The binder covers a mixed surface on the endoribonuclease YbeY: a few strands, the helical stretches on either side of them, and a loop that presents both side chains and exposed backbone. It is a 63-residue minibinder with three helices, and the middle one lies across most of this site.

Target sequence: MKVKVEISDHSTGHWVPNDKLCRNWIEHAMRGANRESPVTVSLCFVDAGESEQLNRRYRDRQYPADVLSFPSAMPAALREQLDSEPLGDIVVCAELAQREALSRDKPVDHHWAHLVIHGCLHLLGYDHAAHKDAADMEKIEIEILRNLGIPDPYLVS

Starting binder sequence: MTEEEKEMKEIAEGMSYVDLMILERQLIRTLRIMDPDDPEDREKKKFIEAVLKIVESLLEERQ

Backbone model:
Amino acid sequence: MKVKVEISDHSTGHWVPNDKLCRNWIEHAMRGANRESPVTVSLCFVDAGESEQLNRRYRDRQYPADVLSFPSAMPAALREQLDSEPLGDIVVCAELAQREALSRDKPVDHHWAHLVIHGCLHLLGYDHAAHKDAADMEKIEIEILRNLGIPDPYLVS
Amino acid sequence: MTEEEKEMKEIAEGMSYVDLMILERQLIRTLRIMDPDDPEDREKKKFIEAVLKIVESLLEERQ
């Protein structure tokens, strides 16, 4: 399976994953969602200010988010002309990711993996708005993370 | 303007402002990753550039 990940790093002063980690996390998310076709994903690392700008502009929210997901808005006729399916954009706030990892006493790379996988599942159409759908999404996230050697992020410590 | 471009314009005119903003960013990114030296990509790139201009024009009108 070939996953093309375009990474844009707009962050400063906080740990961010390298390309190999990001590709590996997204490949595991695709596998866990039973998707094997070639895909393209845009992954952007931002600071809190830019995260808030995006959240305000696209979601009408006036605070930063640890992860934002923007599924592809391309019409089907355009997507069908591309060799690789464009899933959309995942935007992770590096500052919030690091702060949350620290506050939860978790390795920063483990928390990043969860945020990226969570964002990827949203691009694939998983939605946790309904109670049933949230449980299904969390189950898939736990299984993907377990295959990466990362503990269940939903356990109370 | 080609028939495909006219069809894309009609589709874009029906999209919300937020979806147009998302589409604009995604089209720009798609153009960046395409190989300009690949002959198969050359016609696709021209089409995507035309759609991007349509989307940018619509965003400016609705501003």

All structures and binding outcomes here are computed, and none is measured. Each design is compared with the template, the best design so far. Edited positions always belong to the binder.

## Design 1: R29G

R29, on helix 2, lies against the target's E6 and S42, with a hydrogen bond to S42 and a salt bridge to D89. If R29G were made, would you expect a stronger or weaker binder?

Prediction: Neither; comparable to before.

Glycine keeps no steady contact with the target. The arginine's polar bonds probably add little net benefit, perhaps because water competes for the same partners. The template stays.

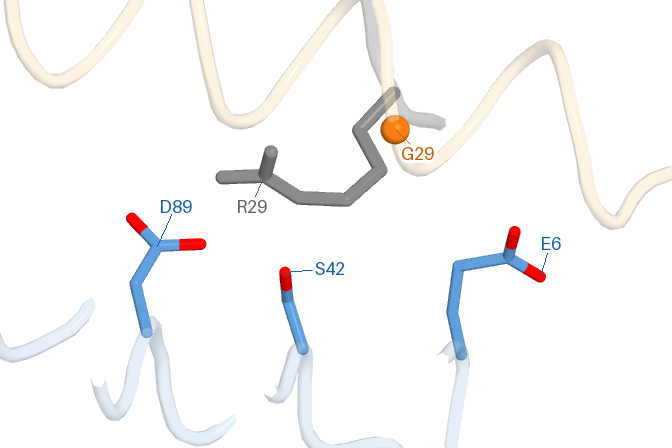
R29G beside the target's E6, S42 and D89, with the old side chain in gray, the new residue in orange and target residues in blue. The close-ups each come from a single predicted structure, whose polar contacts are dashed; the discussion ignores those that don't recur across predictions.

## Design 2: M8D

M8, on helix 1, rests on P75 in the target's loop. Where does the M8D variant land relative to the template?

Prediction: Far below it.

The binder no longer settles into a reliable pose, so there are no new contacts to read. A short, charged side chain is probably a poor substitute for methionine against a nonpolar proline ring.

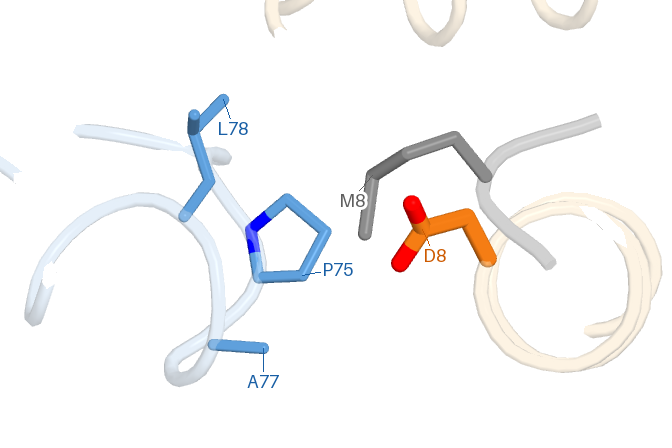
M8D with the target's P75, A77 and L78.

## Design 3: R29K

R29K changes the arginine that meets the target's E6, S42 and D89 to lysine. Is this variant better, worse or the same for binding?

Prediction: About the same.

Lysine retains the hydrogen bond to S42 and the salt bridge to D89, but not the contact with E6. Since glycine also does about as well, those bonds seem optional. The starting design remains the template.

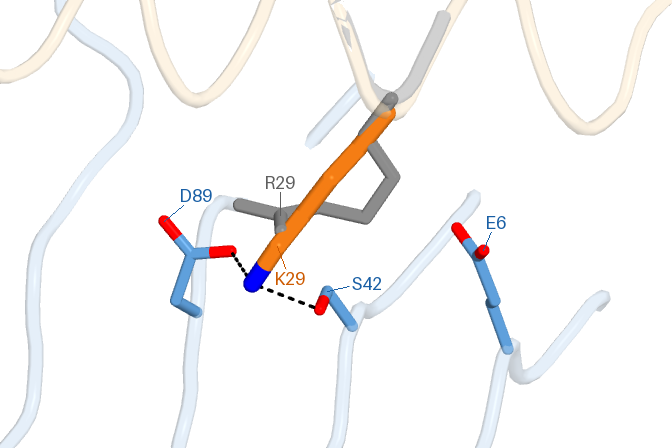
R29K with the target's E6, S42 and D89.

## Design 4: K44E

K44, on helix 3, donates a hydrogen bond to the backbone of the target's Q81 and pairs with D83. Would K44E make a stronger or weaker binder?

Prediction: Weaker.

Both interactions go, and the glutamate sits close to the negative charge of D83. Trading attraction for repulsion is the likely cost, and the edit is dropped.

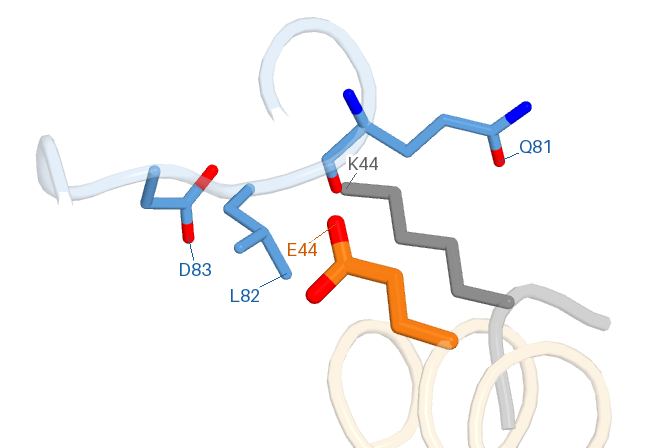
K44E near the target's Q81, L82 and D83.

## Design 5: I48F

I48, also on helix 3, only grazes the target's L78 and L82. Where does I48F land relative to the template?

Prediction: Above it.

The phenylalanine reaches M74, L78, Q81 and L82, and the binder's M8 and V51 now touch L78 too. The larger ring appears to fill a mostly hydrophobic space that isoleucine leaves open. I48F joins the template.

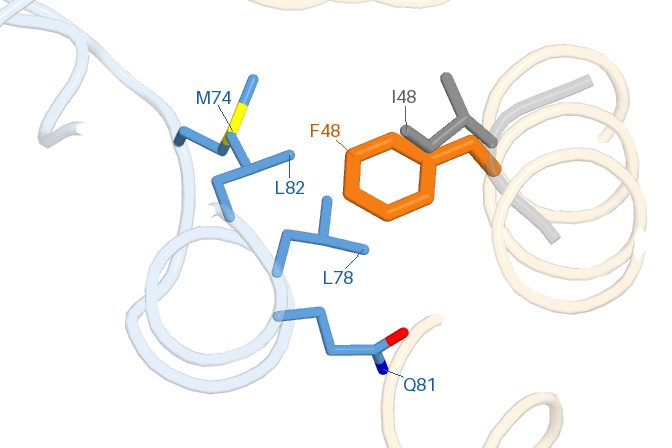
I48F with the target's M74, L78, Q81 and L82.

## Design 6: R25F

R25, on helix 2, makes only glancing contact with the target's Y58. Is R25F better, worse or the same for binding?

Prediction: Better.

F25 lies against Y58, F70 and D89. Nearby, the binder's Q26 gains a hydrogen bond to the F70 backbone, and its T30 shifts from the target's L82 to M74. A nonpolar side chain probably suits the aromatic Y58 and F70 better than a charged one does. R25F is carried forward.

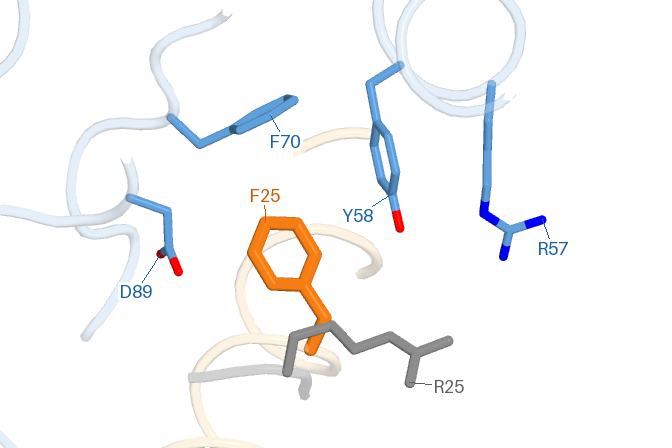
R25F with the target's R57, Y58, F70 and D89.

## Design 7: L27I/I33K/D41Y

On helix 2, L27 brushes the target's M74 and L78, and I33 touches E6. D41, on helix 3, has no steady partner on the target. If L27I/I33K/D41Y were made, would you expect a stronger or weaker binder?

Prediction: Stronger.

I27 settles against L78, K33 still touches E6, and Y41 makes no lasting contact. The binder's F47 also picks up A77. Closer packing around L78 may help, as may a positive charge near E6, but no single edit can take the credit. All three enter the template.

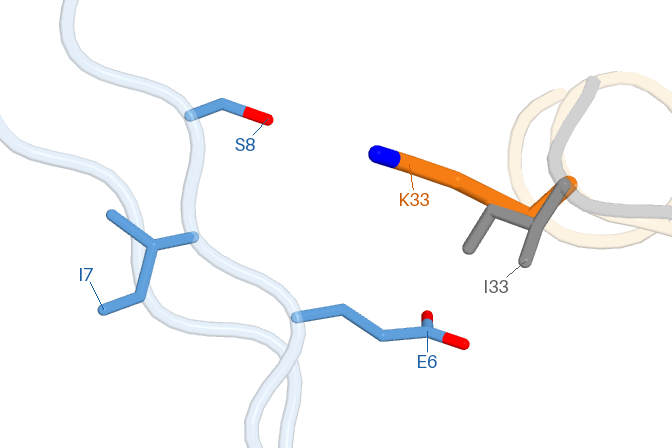
I33K with the target's E6, I7 and S8.

## Design 8: D19E/L23I/F47I

On helix 2, D19 skims the target's A73, while L23 covers A73, M74 and P75. F47, on helix 3, meets A77, L78 and Q81. Where does D19E/L23I/F47I land relative to the template?

Prediction: Far below it.

E19 has no steady contact, I23 keeps only A73, and I47 keeps only Q81. The binder's M21 gains R57, but its M8, I11 and I22 lose L78, P75 and A73 respectively. Thinner hydrophobic coverage of the loop and adjoining helix is the likely cause, though the blame cannot be divided among the edits.

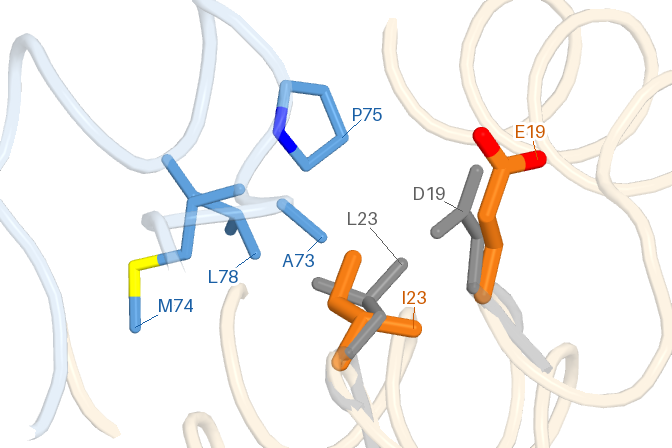
L23I and D19E with the target's A73, M74, P75 and L78.

## Design 9: I27W

In the template, I27 sits against the target's L78. Is I27W better, worse or the same for binding?

Prediction: Much worse.

Tryptophan reaches M74 as well as L78, but on helix 3 the binder's K44 loses its hold on Q81 and F47 loses A77. The bulky ring may wedge that helix away from the target, so a local gain comes with losses elsewhere.

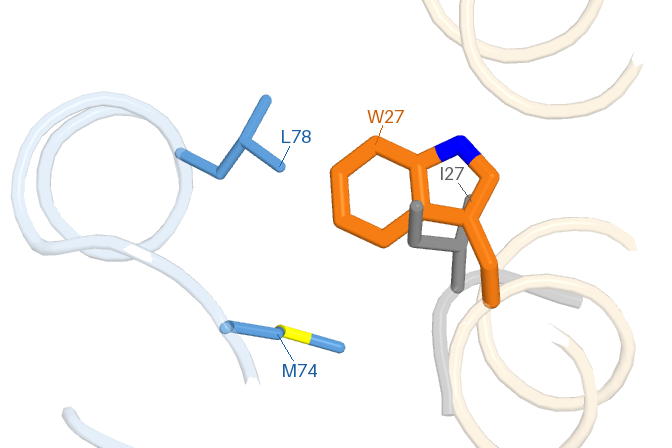
I27W with the target's M74 and L78.

## Design 10: F48Q

F48 nestles among the target's M74, L78, Q81 and L82. Would F48Q make a stronger or weaker binder?

Prediction: Much weaker.

Glutamine touches L78 and forms a hydrogen bond with Q81, but lets go of M74 and L82. The new bond apparently cannot repay the lost hydrophobic packing, which fits the earlier gain from I48F.

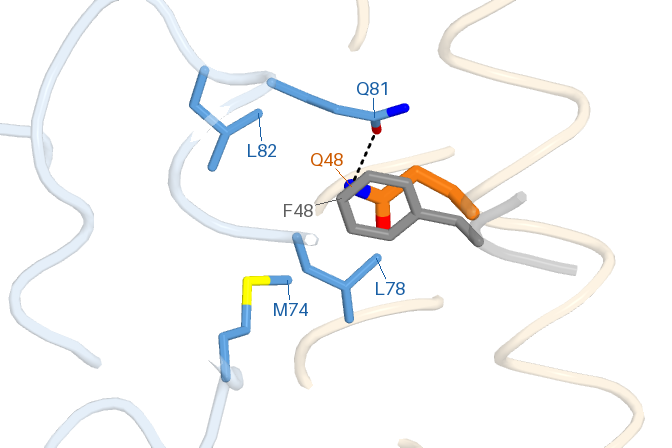
F48Q with the target's M74, L78, Q81 and L82.

## Design 11: D19L/R29F/K33Q

Along helix 2, D19 lightly touches the target's A73, R29 meets S42 and pairs with D89, and K33 rests on E6. Where does D19L/R29F/K33Q land relative to the template?

Prediction: Far below it.

L19 still only skims A73, F29 lies against E6 and S42, and Q33 stays on E6. The binder's I22 loses A73. The missing salt bridge is an incomplete explanation, since R29G tolerates that loss in the starting design. Removing two positive charges near an acidic patch, or placing a large ring there, could matter, but the contacts don't settle it.

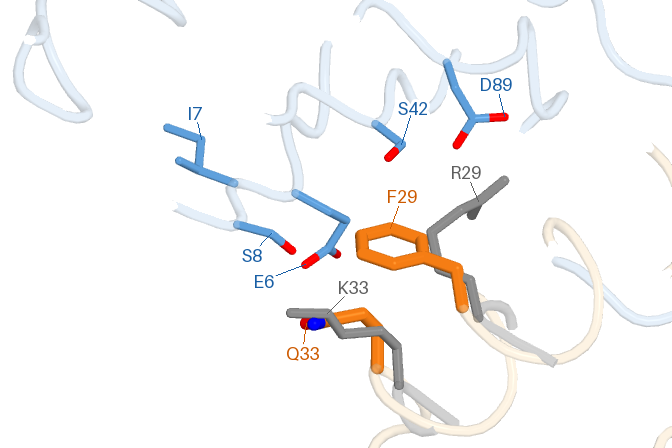
R29F and K33Q with the target's E6, I7, S8, S42 and D89.

## Design 12: F25H/Q26R/R29L

F25 lies against the target's Y58, F70 and D89. Q26 touches S72 and forms hydrogen bonds with D89 and the backbone of F70, P71 and A73. R29 meets S42 and D89. Is F25H/Q26R/R29L better, worse or the same for binding?

Prediction: Much worse.

H25 and L29 make no steady contact. R26 touches S72 and G88 and forms a salt bridge with D89, but the backbone hydrogen bonds are gone. The binder's K33 gains a salt bridge to E6, while its L23 loses A73 and its F47 loses A77. The new charge pairs probably cannot replace the glutamine's bonds and the phenylalanine's packing, though these losses are not tested separately.

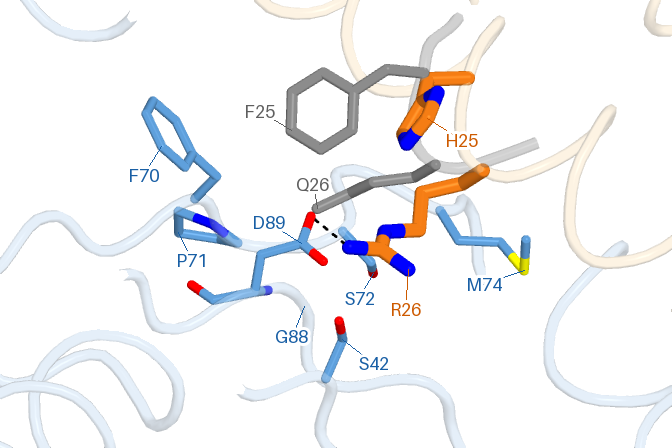
Q26R and F25H with the target's S42, F70, P71, S72, M74, G88 and D89.

## Design 13: D19E/K44Y/F48L

D19 grazes the target's A73, K44 lies against Q81 and bonds to its backbone, and F48 contacts M74, L78, Q81 and L82. If D19E/K44Y/F48L were made, would you expect a stronger or weaker binder?

Prediction: Much weaker.

E19 still grazes A73, but neither Y44 nor L48 holds on to the target. The pose shifts: the binder's E24 now bonds with R57 and Y58 and its F25 reaches L54, while I22, K33 and F47 each lose a partner. Helix 3 seems to have lost its footing, although no one edit can be singled out.

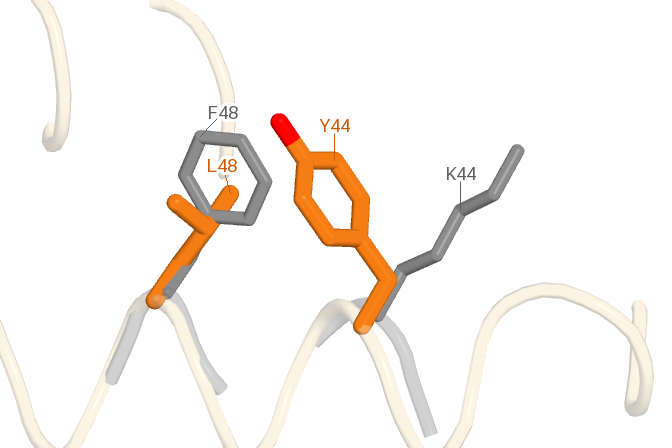
F48L and K44Y, with the old binder laid onto the new pose and no target residue close enough to be drawn.

## Design 14: I22V

I22, on helix 2, touches the target's Y58, F70 and A73. Where does I22V land relative to the template?

Prediction: On par.

Valine keeps the same partners, though the binder's Q26 slips off S72 and its K33 off E6. A slightly smaller branched side chain seems sufficient here. The template keeps isoleucine.

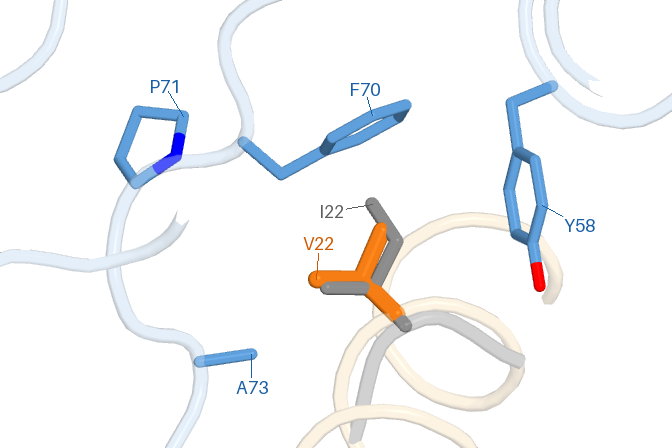
I22V with the target's Y58, F70, P71 and A73.

## Design 15: I11K

I11, on helix 1, leans on the target's P75. Is I11K better, worse or the same for binding?

Prediction: About the same.

Lysine also rests on P75. Its long carbon chain can probably cover the proline while its charged tip stays in water. The template is unchanged.

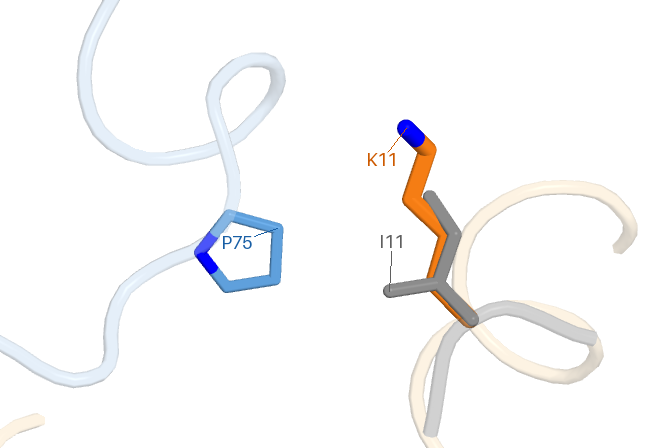
I11K with the target's P75.

## Design 16: I27Y

I27Y places tyrosine on helix 2, where isoleucine contacts the target's L78. Would this make a stronger or weaker binder?

Prediction: Much weaker.

No dependable pose emerges, so the contacts offer no explanation. Together with I27W, the result suggests that this position has room for leucine or isoleucine but not for a large aromatic ring.

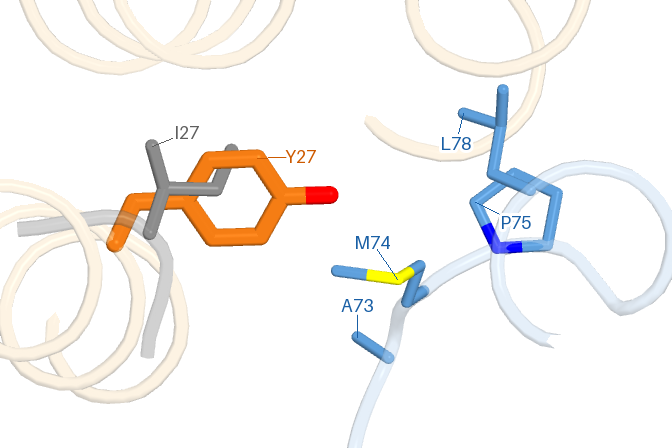
I27Y with the target's A73, M74, P75 and L78.

## Design 17: F25M

F25 sits against the target's Y58, F70 and D89. Where does F25M land relative to the template?

Prediction: On par.

Methionine keeps Y58 and F70 and gives up D89. Nonpolar coverage of the target's aromatic pair therefore seems to be what counts, with or without a ring on the binder. The template keeps phenylalanine.

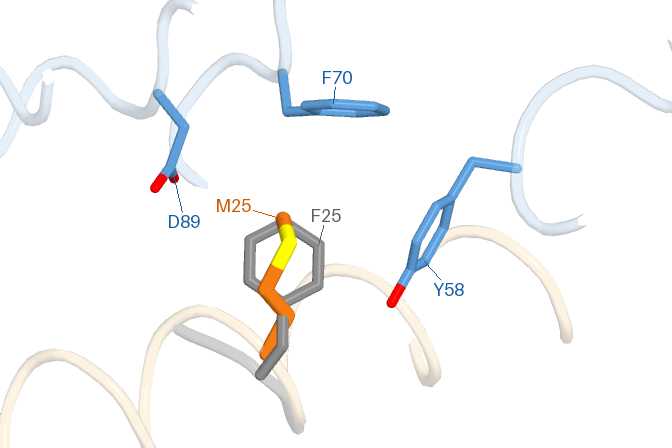
F25M with the target's Y58, F70 and D89.

## The best design

The best overall is design 7, which carries R25F/L27I/I33K/D41Y/I48F. It is predicted to bind far better than the starting design, and its interface is modelled with confidence.

Final binder sequence: MTEEEKEMKEIAEGMSYVDLMILEFQIIRTLRKMDPDDPEYREKKKFFEAVLKIVESLLEERQ

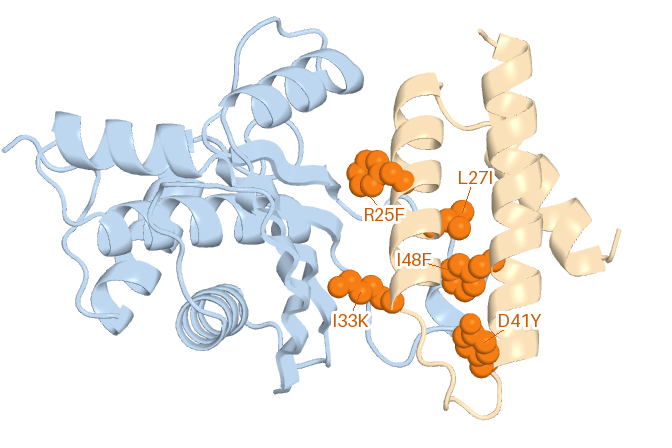
The whole final complex, with the target in pale blue, the binder in pale orange and side chains that differ from the start as orange spheres.

## What this target wants

The predictions favor well-fitted hydrophobic side chains on two patches. At the target's M74, L78 and L82, they favor phenylalanine at binder position 48, beside an aliphatic residue such as isoleucine at 27. At the target's Y58 and F70, they favor phenylalanine or methionine at 25, with isoleucine or valine at 22. The binder's M8 is worth keeping against P75.

The binder's L23 and F47 add hydrophobic coverage, and its Q26 bonds to the target's exposed backbone. All three look worth preserving, although they change only alongside other edits. Lysine suits position 44, near the target's Q81 and D83. There is more freedom at 11, which accepts lysine, and at 29, which accepts lysine or glycine in the starting design.

The predictions argue against acidic residues at 8 or 44, large aromatic rings at 27, and glutamine at 48. They also disfavor giving up close hydrophobic packing in exchange for a new hydrogen bond or salt bridge.